# Designing a minibinder against an RNA polymerase sigma-70 factor

The target was a sigma-70 factor, a subunit that directs bacterial RNA polymerase to promoters. The site was largely helical, with aliphatic and aromatic side chains lying among charged ones. The starting binder had 66 residues and presented two helices to this surface.

Target sequence: MEIEKNTLSLQLKRAKEGNQSAYRFLLDAHWNLVYRFQLKRVRNPIDAEDITIETFAKAFDRINTYDEAFTFSTWLIAISKNIQIDKTRKKNASVYTNTATDSDEQLKNIADASPTPEDILITEQNLAQLLRYIKMLNPMYQEVIQLRYFQEMSYDEIAISTKETLNNVKVRLLRAKKLLAEIITQK

Starting binder: MPSPPSSPEDREELRRLLPRLGRAIPRIVKIAKKSGSPNAKEIAEAPIEFLFERADRFIERIRRRR

Predicted structure:
């Protein structure tokens, strides 16, 4: 679907003013463009998704430097390339600091998609931190987060389990997500 | 009681939802903490909320597909 130039210009102005709805509009409107570009480069959906979300966080941080001589799409792609290159450099630097093995073993380790022991430990630490944030929520919000994301229940299944209406479940989950984001960002 | 996902690929994607959130959130927070913008909080909150909304859409798609 094509975005009118007036609509994009308005949302860019509002984003420069820190408007969260404008950030969400720009994310929704350009996500697929950046994701598809990065997916072709890294050929890993998880890595492409990570690069894409970081692209938008960086773009919003730097939105006042956006030069309208370039399209916003072109600017986002440039930011995404820099993020991808930086992630590649960090991965290569880690490999070099561990180079006591022969070149065949290094190549197999680099080409292997399986997680390393360090990758498993980092993932466990990051999940533990997310759990600590969740525990800072009021128990009623912790409950709906657990049912939704840990037990992977649909809205209907949550409503049955908690004996609430479907609408109340949606409202409670929306509030829980908003409060969790506020806790994570340390307002 | 939750319905099982329809395929092995869907089950694997569901298992990865929380680890992916845990992986992405610290990176977003790091960008916001290094920001000199008065809007640093909003810069982080929008992507974090967006990630949870994507997870919600995925769970609904998988759990309601029959």
């Amino acid at each position: 679907m094509e975005i009118e130039k007036n609509t994009l210009s308005l949302q860019l102005k509002r984003a420069k003013e820190g408007n969260q709805s404008a950030y969400r509009f720009l994310l929704d409107a350009h996500w697929n463009l950046v994701y598809r570009f990065q997916l072709k480069r890294v050929r890993n959906p998880i890595d492409a998704e990570d690069i894409t979300i970081e692209t938008f966080a960086k773009a919003f941080d730097r939105i006042n430097t956006y030069d309208e001589a370039f399209t916003f799409s072109t600017w986002l792609i440039a930011i995404s390339k820099n993020i991808q290159i930086d992630k590649t450099r960090k991965k290569n630097a880690s490999v070099y600091t561990n180079t006591a093995t022969d070149s065949d073993e290094q190549l197999k380790n680099i080409a292997d998609a399986s997680p390393t022991p360090e990758d498993i430990l980092i993932t466990e630490q990051n999940l533990a931190q997310l759990l600590r944030y969740i525990k800072m929520l009021n128990p009623m919000y912790q409950e709906v987060i657990q049912l939704r994301y840990f037990q992977e229940m649909s809205y209907d299944e949550i409503a049955i389990s908690t004996k609430e209406t479907l609408n109340n479940v949606k409202v409670r989950l929306l509030r829980a997500k908003k409060l969790l984001a506020e806790i994570i960002t340390q307002k | 009681m939750p319905s099982p996902p329809s395929s092995p690929e869907d089950r694997e994607e569901l298992r990865r939802l929380l680890p992916r959130l845990g992986r992405a959130i610290p990176r977003i927070v790091k960008i916001a903490k290094k920001s000199g913008s008065p809007n640093a909080k909003e810069i982080a909150e929008a992507p974090i909320e967006f990630l949870f909304e994507r997870a919600d859409r995925f769970i609904e798609r998988i759990r309601r597909r029959r």

All structures and binding effects here were computed, and none was measured in an experiment. Each round tested a mutation on the baseline, the best design up to that point.

## Round 1: p.Glu45Asp

With p.Glu45Asp, predicted binding was weaker. In the binder's second helix, Glu45 had touched target Ala181, Glu182 and Thr185, hydrogen-bonding to the threonine. The variant could not be placed reliably. Aspartate keeps the charge but is one carbon shorter, so it may have fallen short of Thr185.

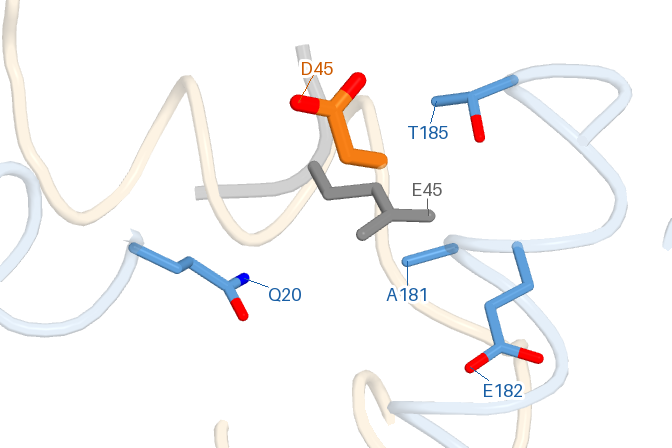
The p.Glu45Asp variant on the earlier pose, with the old side chain gray, the new one orange, and target Gln20, Ala181, Glu182 and Thr185 blue. Dashes in these pictures mark polar contacts in a single prediction; only those that persist from model to model count as bonds in the text.

## Round 2: p.Arg54Ile

The modelled interaction got weaker with p.Arg54Ile. Arg54, in the second helix, had rested against target Trp31 and formed a salt bridge with target Glu49. No dependable pose emerged, but isoleucine lacks both the reach and the charge for that pairing.

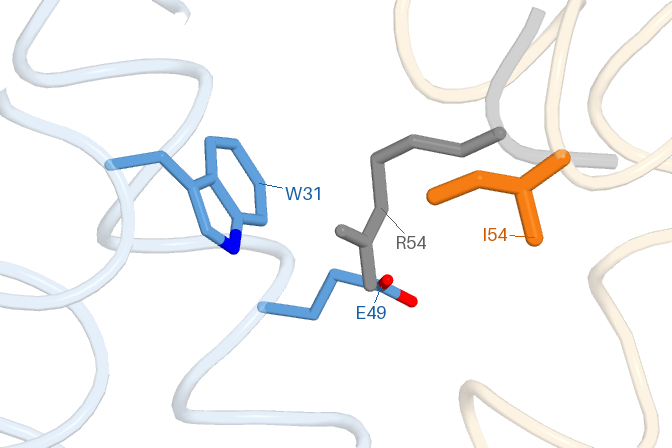
The p.Arg54Ile variant on the earlier pose, with target Trp31 and Glu49.

## Round 3: p.Glu42Ile

The mutation p.Glu42Ile gave weaker predicted binding. Glu42, near the start of the second helix, had touched target Tyr23. The variant's placement was uncertain, and that contact alone did not explain the result.

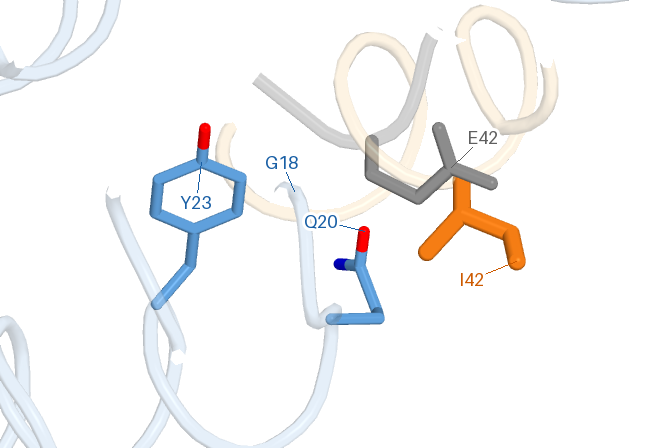
The p.Glu42Ile mutation, with target Gly18, Gln20 and Tyr23.

## Round 4: p.Arg63His

With p.Arg63His, predicted binding was stronger, and this variant became the baseline. Arg63, late in the second helix, had made a salt bridge and a backbone hydrogen bond with target Glu152. Histidine gave up the salt bridge but hydrogen-bonded to the backbone of both Glu152 and Ser154, lying against Met153 and Ser154. A compact polar ring seemed to suit this target loop. Elsewhere, binder Arg20 gained a salt bridge with target Glu49, while binder Ala46 and Pro47 lost contact with target Arg24 and Ala57, respectively.

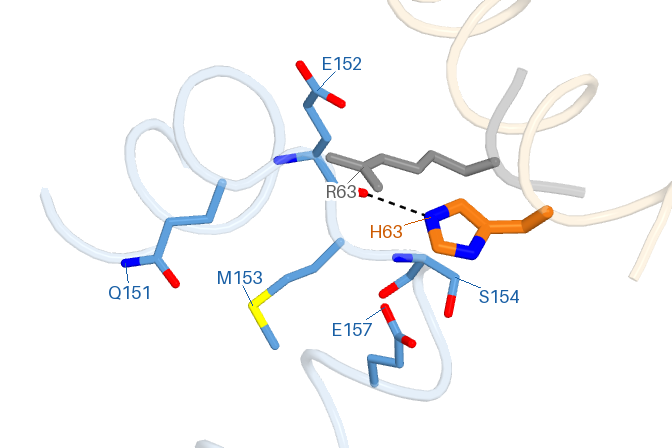
The p.Arg63His mutation, with target Gln151, Glu152, Met153, Ser154 and Glu157.

## Round 5: p.Phe52Gln

The modelled interaction got much weaker with p.Phe52Gln. Phe52, midway along the second helix, had nestled against target Tyr149, Lys177 and Leu180. The variant had no trustworthy pose. A polar amide was probably a poor partner for this largely nonpolar patch.

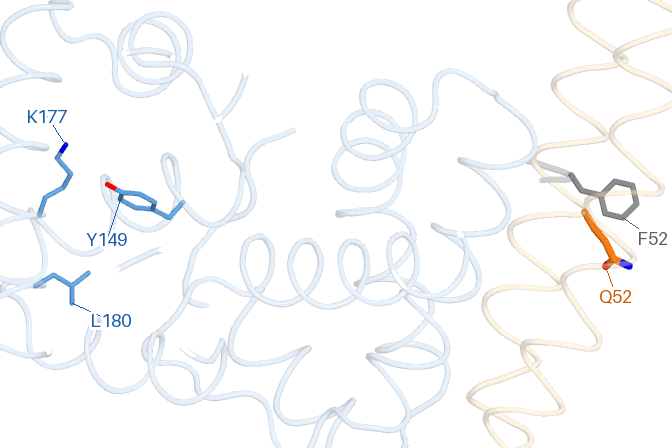
The p.Phe52Gln mutation, with target Tyr149, Lys177 and Leu180.

## Round 6: p.Glu60Arg

After p.Glu60Arg, predicted binding was much weaker. Glu60 of the second helix had formed a salt bridge with target Arg148 and touched Tyr155. The variant's position was unresolved, but reversing the charge presumably turned attraction to Arg148 into repulsion.

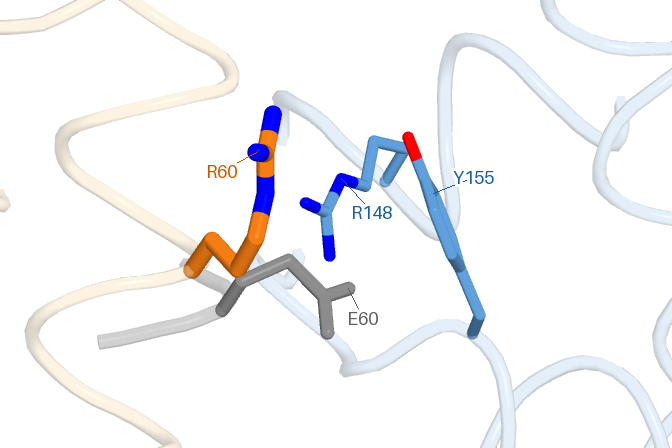
The p.Glu60Arg mutation, with target Arg148 and Tyr155.

## Round 7: p.Arg23Tyr

Predicted binding was weaker with p.Arg23Tyr. In the first helix, Arg23 had made a salt bridge with target Asp50 and a hydrogen bond to the backbone of Ile46. Tyrosine still touched target Asp50 and Asn126 and reached Ile122, but made neither polar interaction. Binder Leu18 and Leu21 also lost contact with target Leu130. The ring apparently could not replace a positive charge beside this acidic surface.

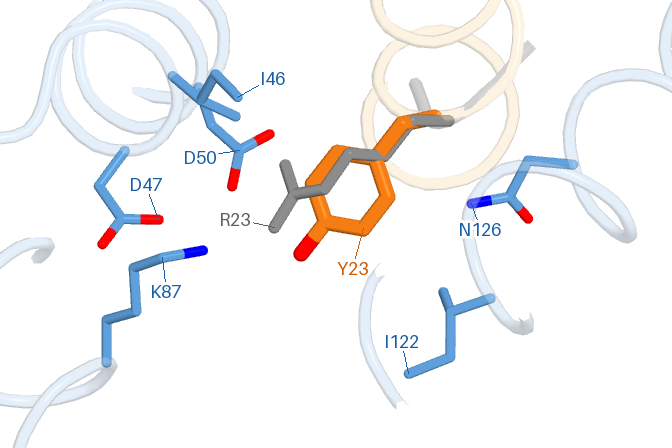
The p.Arg23Tyr mutation, with target Ile46, Asp47, Asp50, Lys87, Ile122 and Asn126.

## Round 8: p.Leu14Tyr

With p.Leu14Tyr, the modelled interaction got much weaker. Leu14, in the first helix, had leaned against target Glu152. The variant could not be positioned with confidence. The larger ring may have crowded the target loop or disturbed the binder's own fold.

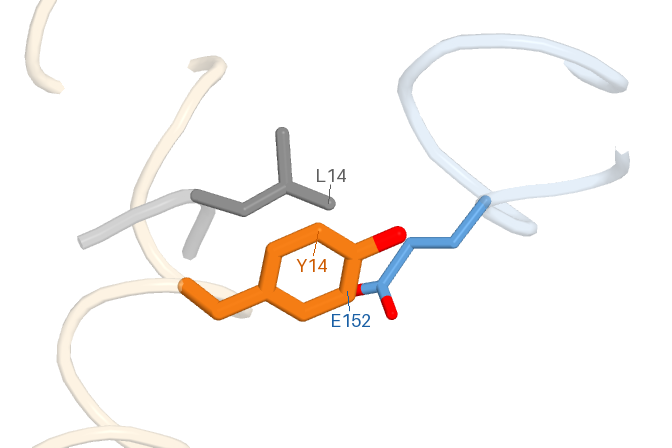
The p.Leu14Tyr variant on the earlier pose, with target Glu152.

## Round 9: p.Glu42Ile

Tried again, now alongside His63, p.Glu42Ile once more made predicted binding weaker. Isoleucine touched target Gln20 and Tyr23 just as glutamate had, but binder Glu45 lost its hydrogen bond to target Thr185. A branched, nonpolar residue may have unsettled the start of the helix, which would fit both attempts.

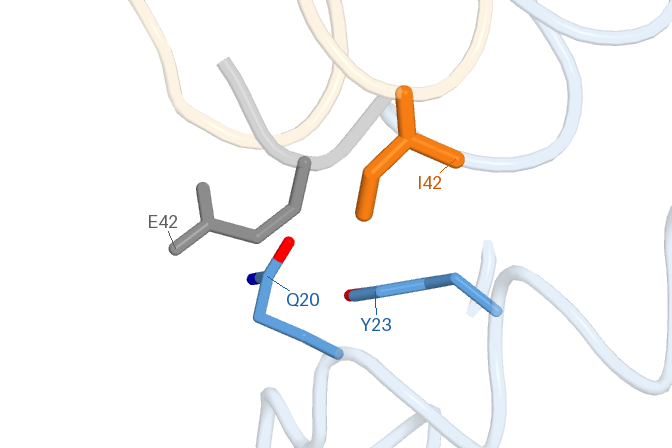
The p.Glu42Ile mutation, with target Gln20 and Tyr23.

## Round 10: p.Phe50Ile

The mutation p.Phe50Ile left predicted binding weaker. Phe50, in the second helix, had lain against target Leu27 and Trp31. No reliable pose was found. Isoleucine is also hydrophobic, so the broad aromatic face was probably what mattered.

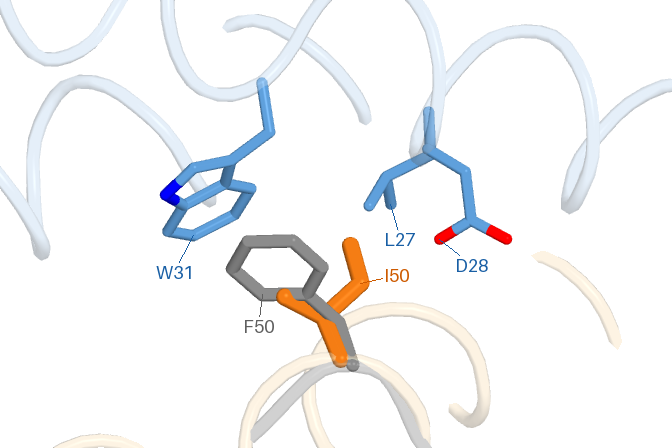
The p.Phe50Ile variant on the earlier pose, with target Leu27, Asp28 and Trp31.

## Round 11: p.Leu21Gln

Predicted binding was much weaker after p.Leu21Gln. Leu21 of the first helix had met target Leu130. The variant's arrangement was uncertain, but glutamine plausibly spoiled nonpolar packing, either at the interface or between the binder's helices.

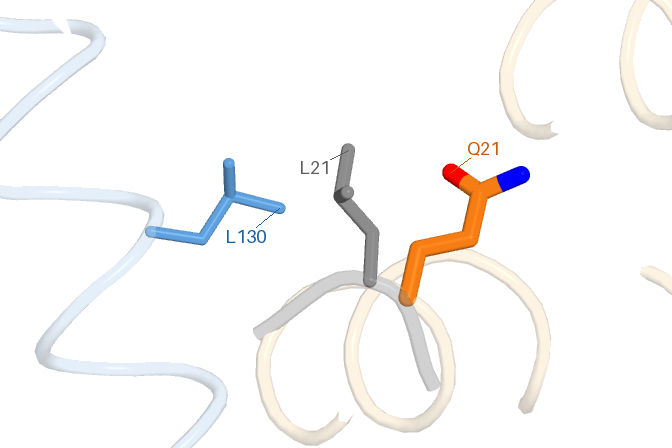
The p.Leu21Gln variant on the earlier pose, with target Leu130.

## Round 12: p.Glu49Lys

The modelled interaction got weaker with p.Glu49Lys. Binder Glu49, in the second helix, had formed a salt bridge with target Arg24. Although the variant had no dependable placement, lysine would be expected to repel that arginine.

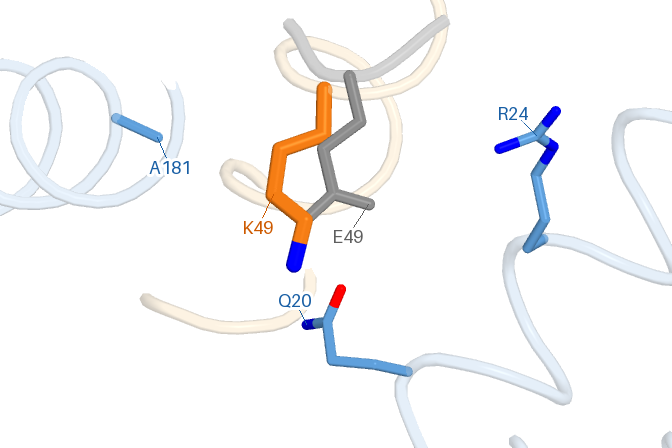
The p.Glu49Lys mutation, with target Gln20, Arg24 and Ala181.

## Round 13: p.Phe52Leu

With p.Phe52Leu, predicted binding was much stronger, and the mutation joined His63 in the baseline. Leucine kept phenylalanine's contacts with target Lys177 and Leu180, while a backbone hydrogen bond replaced the packing against Tyr149. Nearby, binder Glu45, Ala46 and Glu49 gained contacts with target Glu182, Arg24 and Lys178, respectively, although the first helix lost contacts with target Asn126 and Leu130. Taken with the glutamine result, this suggested that position 52 needed a nonpolar side chain, and that a smaller one let the helix seat better.

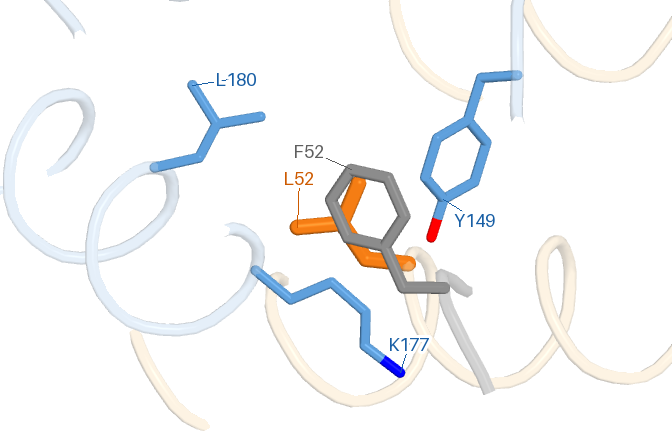
The p.Phe52Leu mutation, with target Tyr149, Lys177 and Leu180.

## Round 14: p.Ser3Phe

The modelled interaction got much weaker with p.Ser3Phe. In the binder's N-terminal loop, neither this baseline's serine nor the phenylalanine touched the target consistently. Binder Arg57 even gained a salt bridge with target Asp28, so the contacts did not explain the loss.

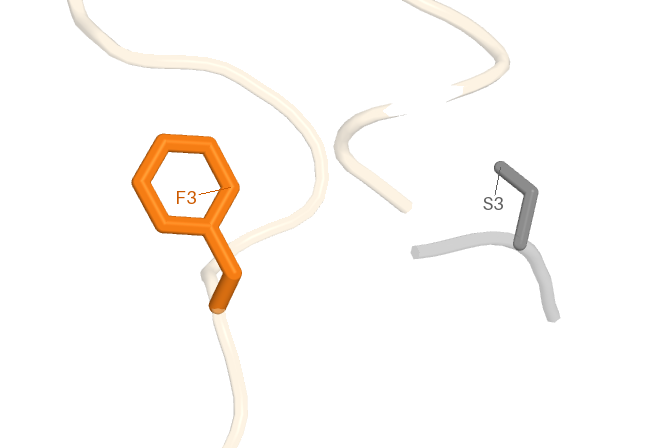
The p.Ser3Phe mutation, with the old binder laid onto the new pose and no target residue near enough to draw.

## Round 15: p.Pro47Leu

With p.Pro47Leu, predicted binding was stronger, and the mutation was kept. Pro47, in the second helix, had touched target Leu27 and Ile53, whereas leucine touched Leu27 and Ala57. Binder Ser37 and Glu45 gained hydrogen bonds to target Asp61 and Gln20, respectively, and binder Leu21 reached target Tyr149. Some contacts disappeared, including that of binder Glu42 with target Tyr23. Leucine may have filled this hydrophobic patch better while restoring the backbone NH that proline lacks.

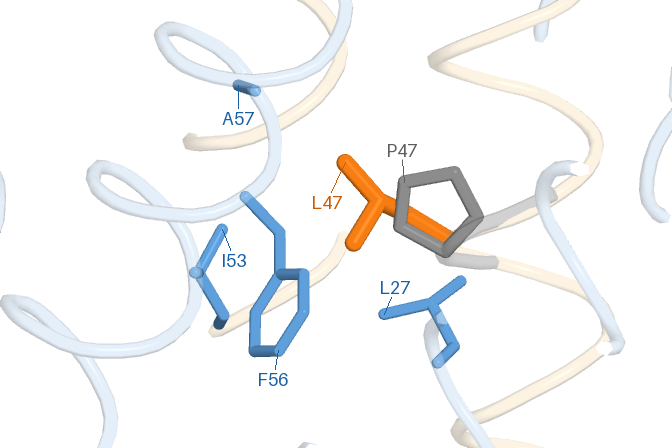
The p.Pro47Leu mutation, with target Leu27, Ile53, Phe56 and Ala57.

## The final design

The best design carried p.Pro47Leu/p.Phe52Leu/p.Arg63His. Its predicted binding was much stronger than that of the starting binder, and its interface was modelled with confidence.

Final binder: MPSPPSSPEDREELRRLLPRLGRAIPRIVKIAKKSGSPNAKEIAEALIEFLLERADRFIERIHRRR

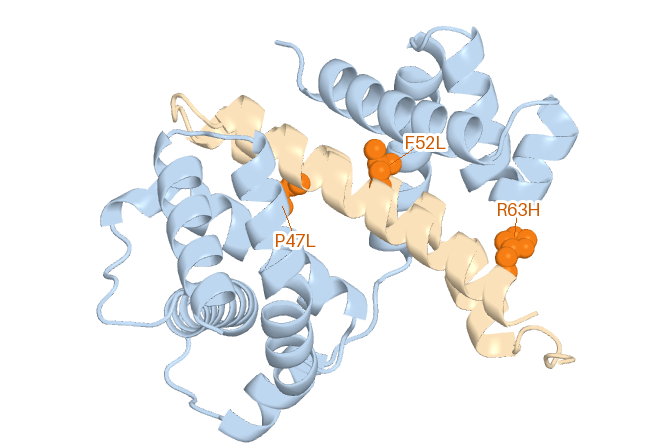
The final complex, with the target pale blue, the binder pale orange and the side chains that differ from the start as orange spheres.

## What this target wanted from a binder

The predictions favored a hydrophobic center on the second helix: leucine at binder position 47 against target Leu27 and Ala57, phenylalanine at 50 against Leu27 and Trp31, and leucine at 52 against Lys177 and Leu180. On the first helix, they favored keeping Leu14 and Leu21.

Around this center, they favored matched charges, with binder Arg23 facing target Asp50, binder Glu49 facing target Arg24, and binder Glu60 facing target Arg148. Histidine at 63 suited the backbone of the target's Glu152–Ser154 loop. Binder Glu42, Glu45 and Arg54 each fared better than the replacement tried.

The changes to avoid, by these predictions, were charge reversals at 49 and 60, glutamine at the nonpolar positions 21 and 52, shorter side chains at 45, 50 and 54, and aromatic rings at 3, 14 and 23.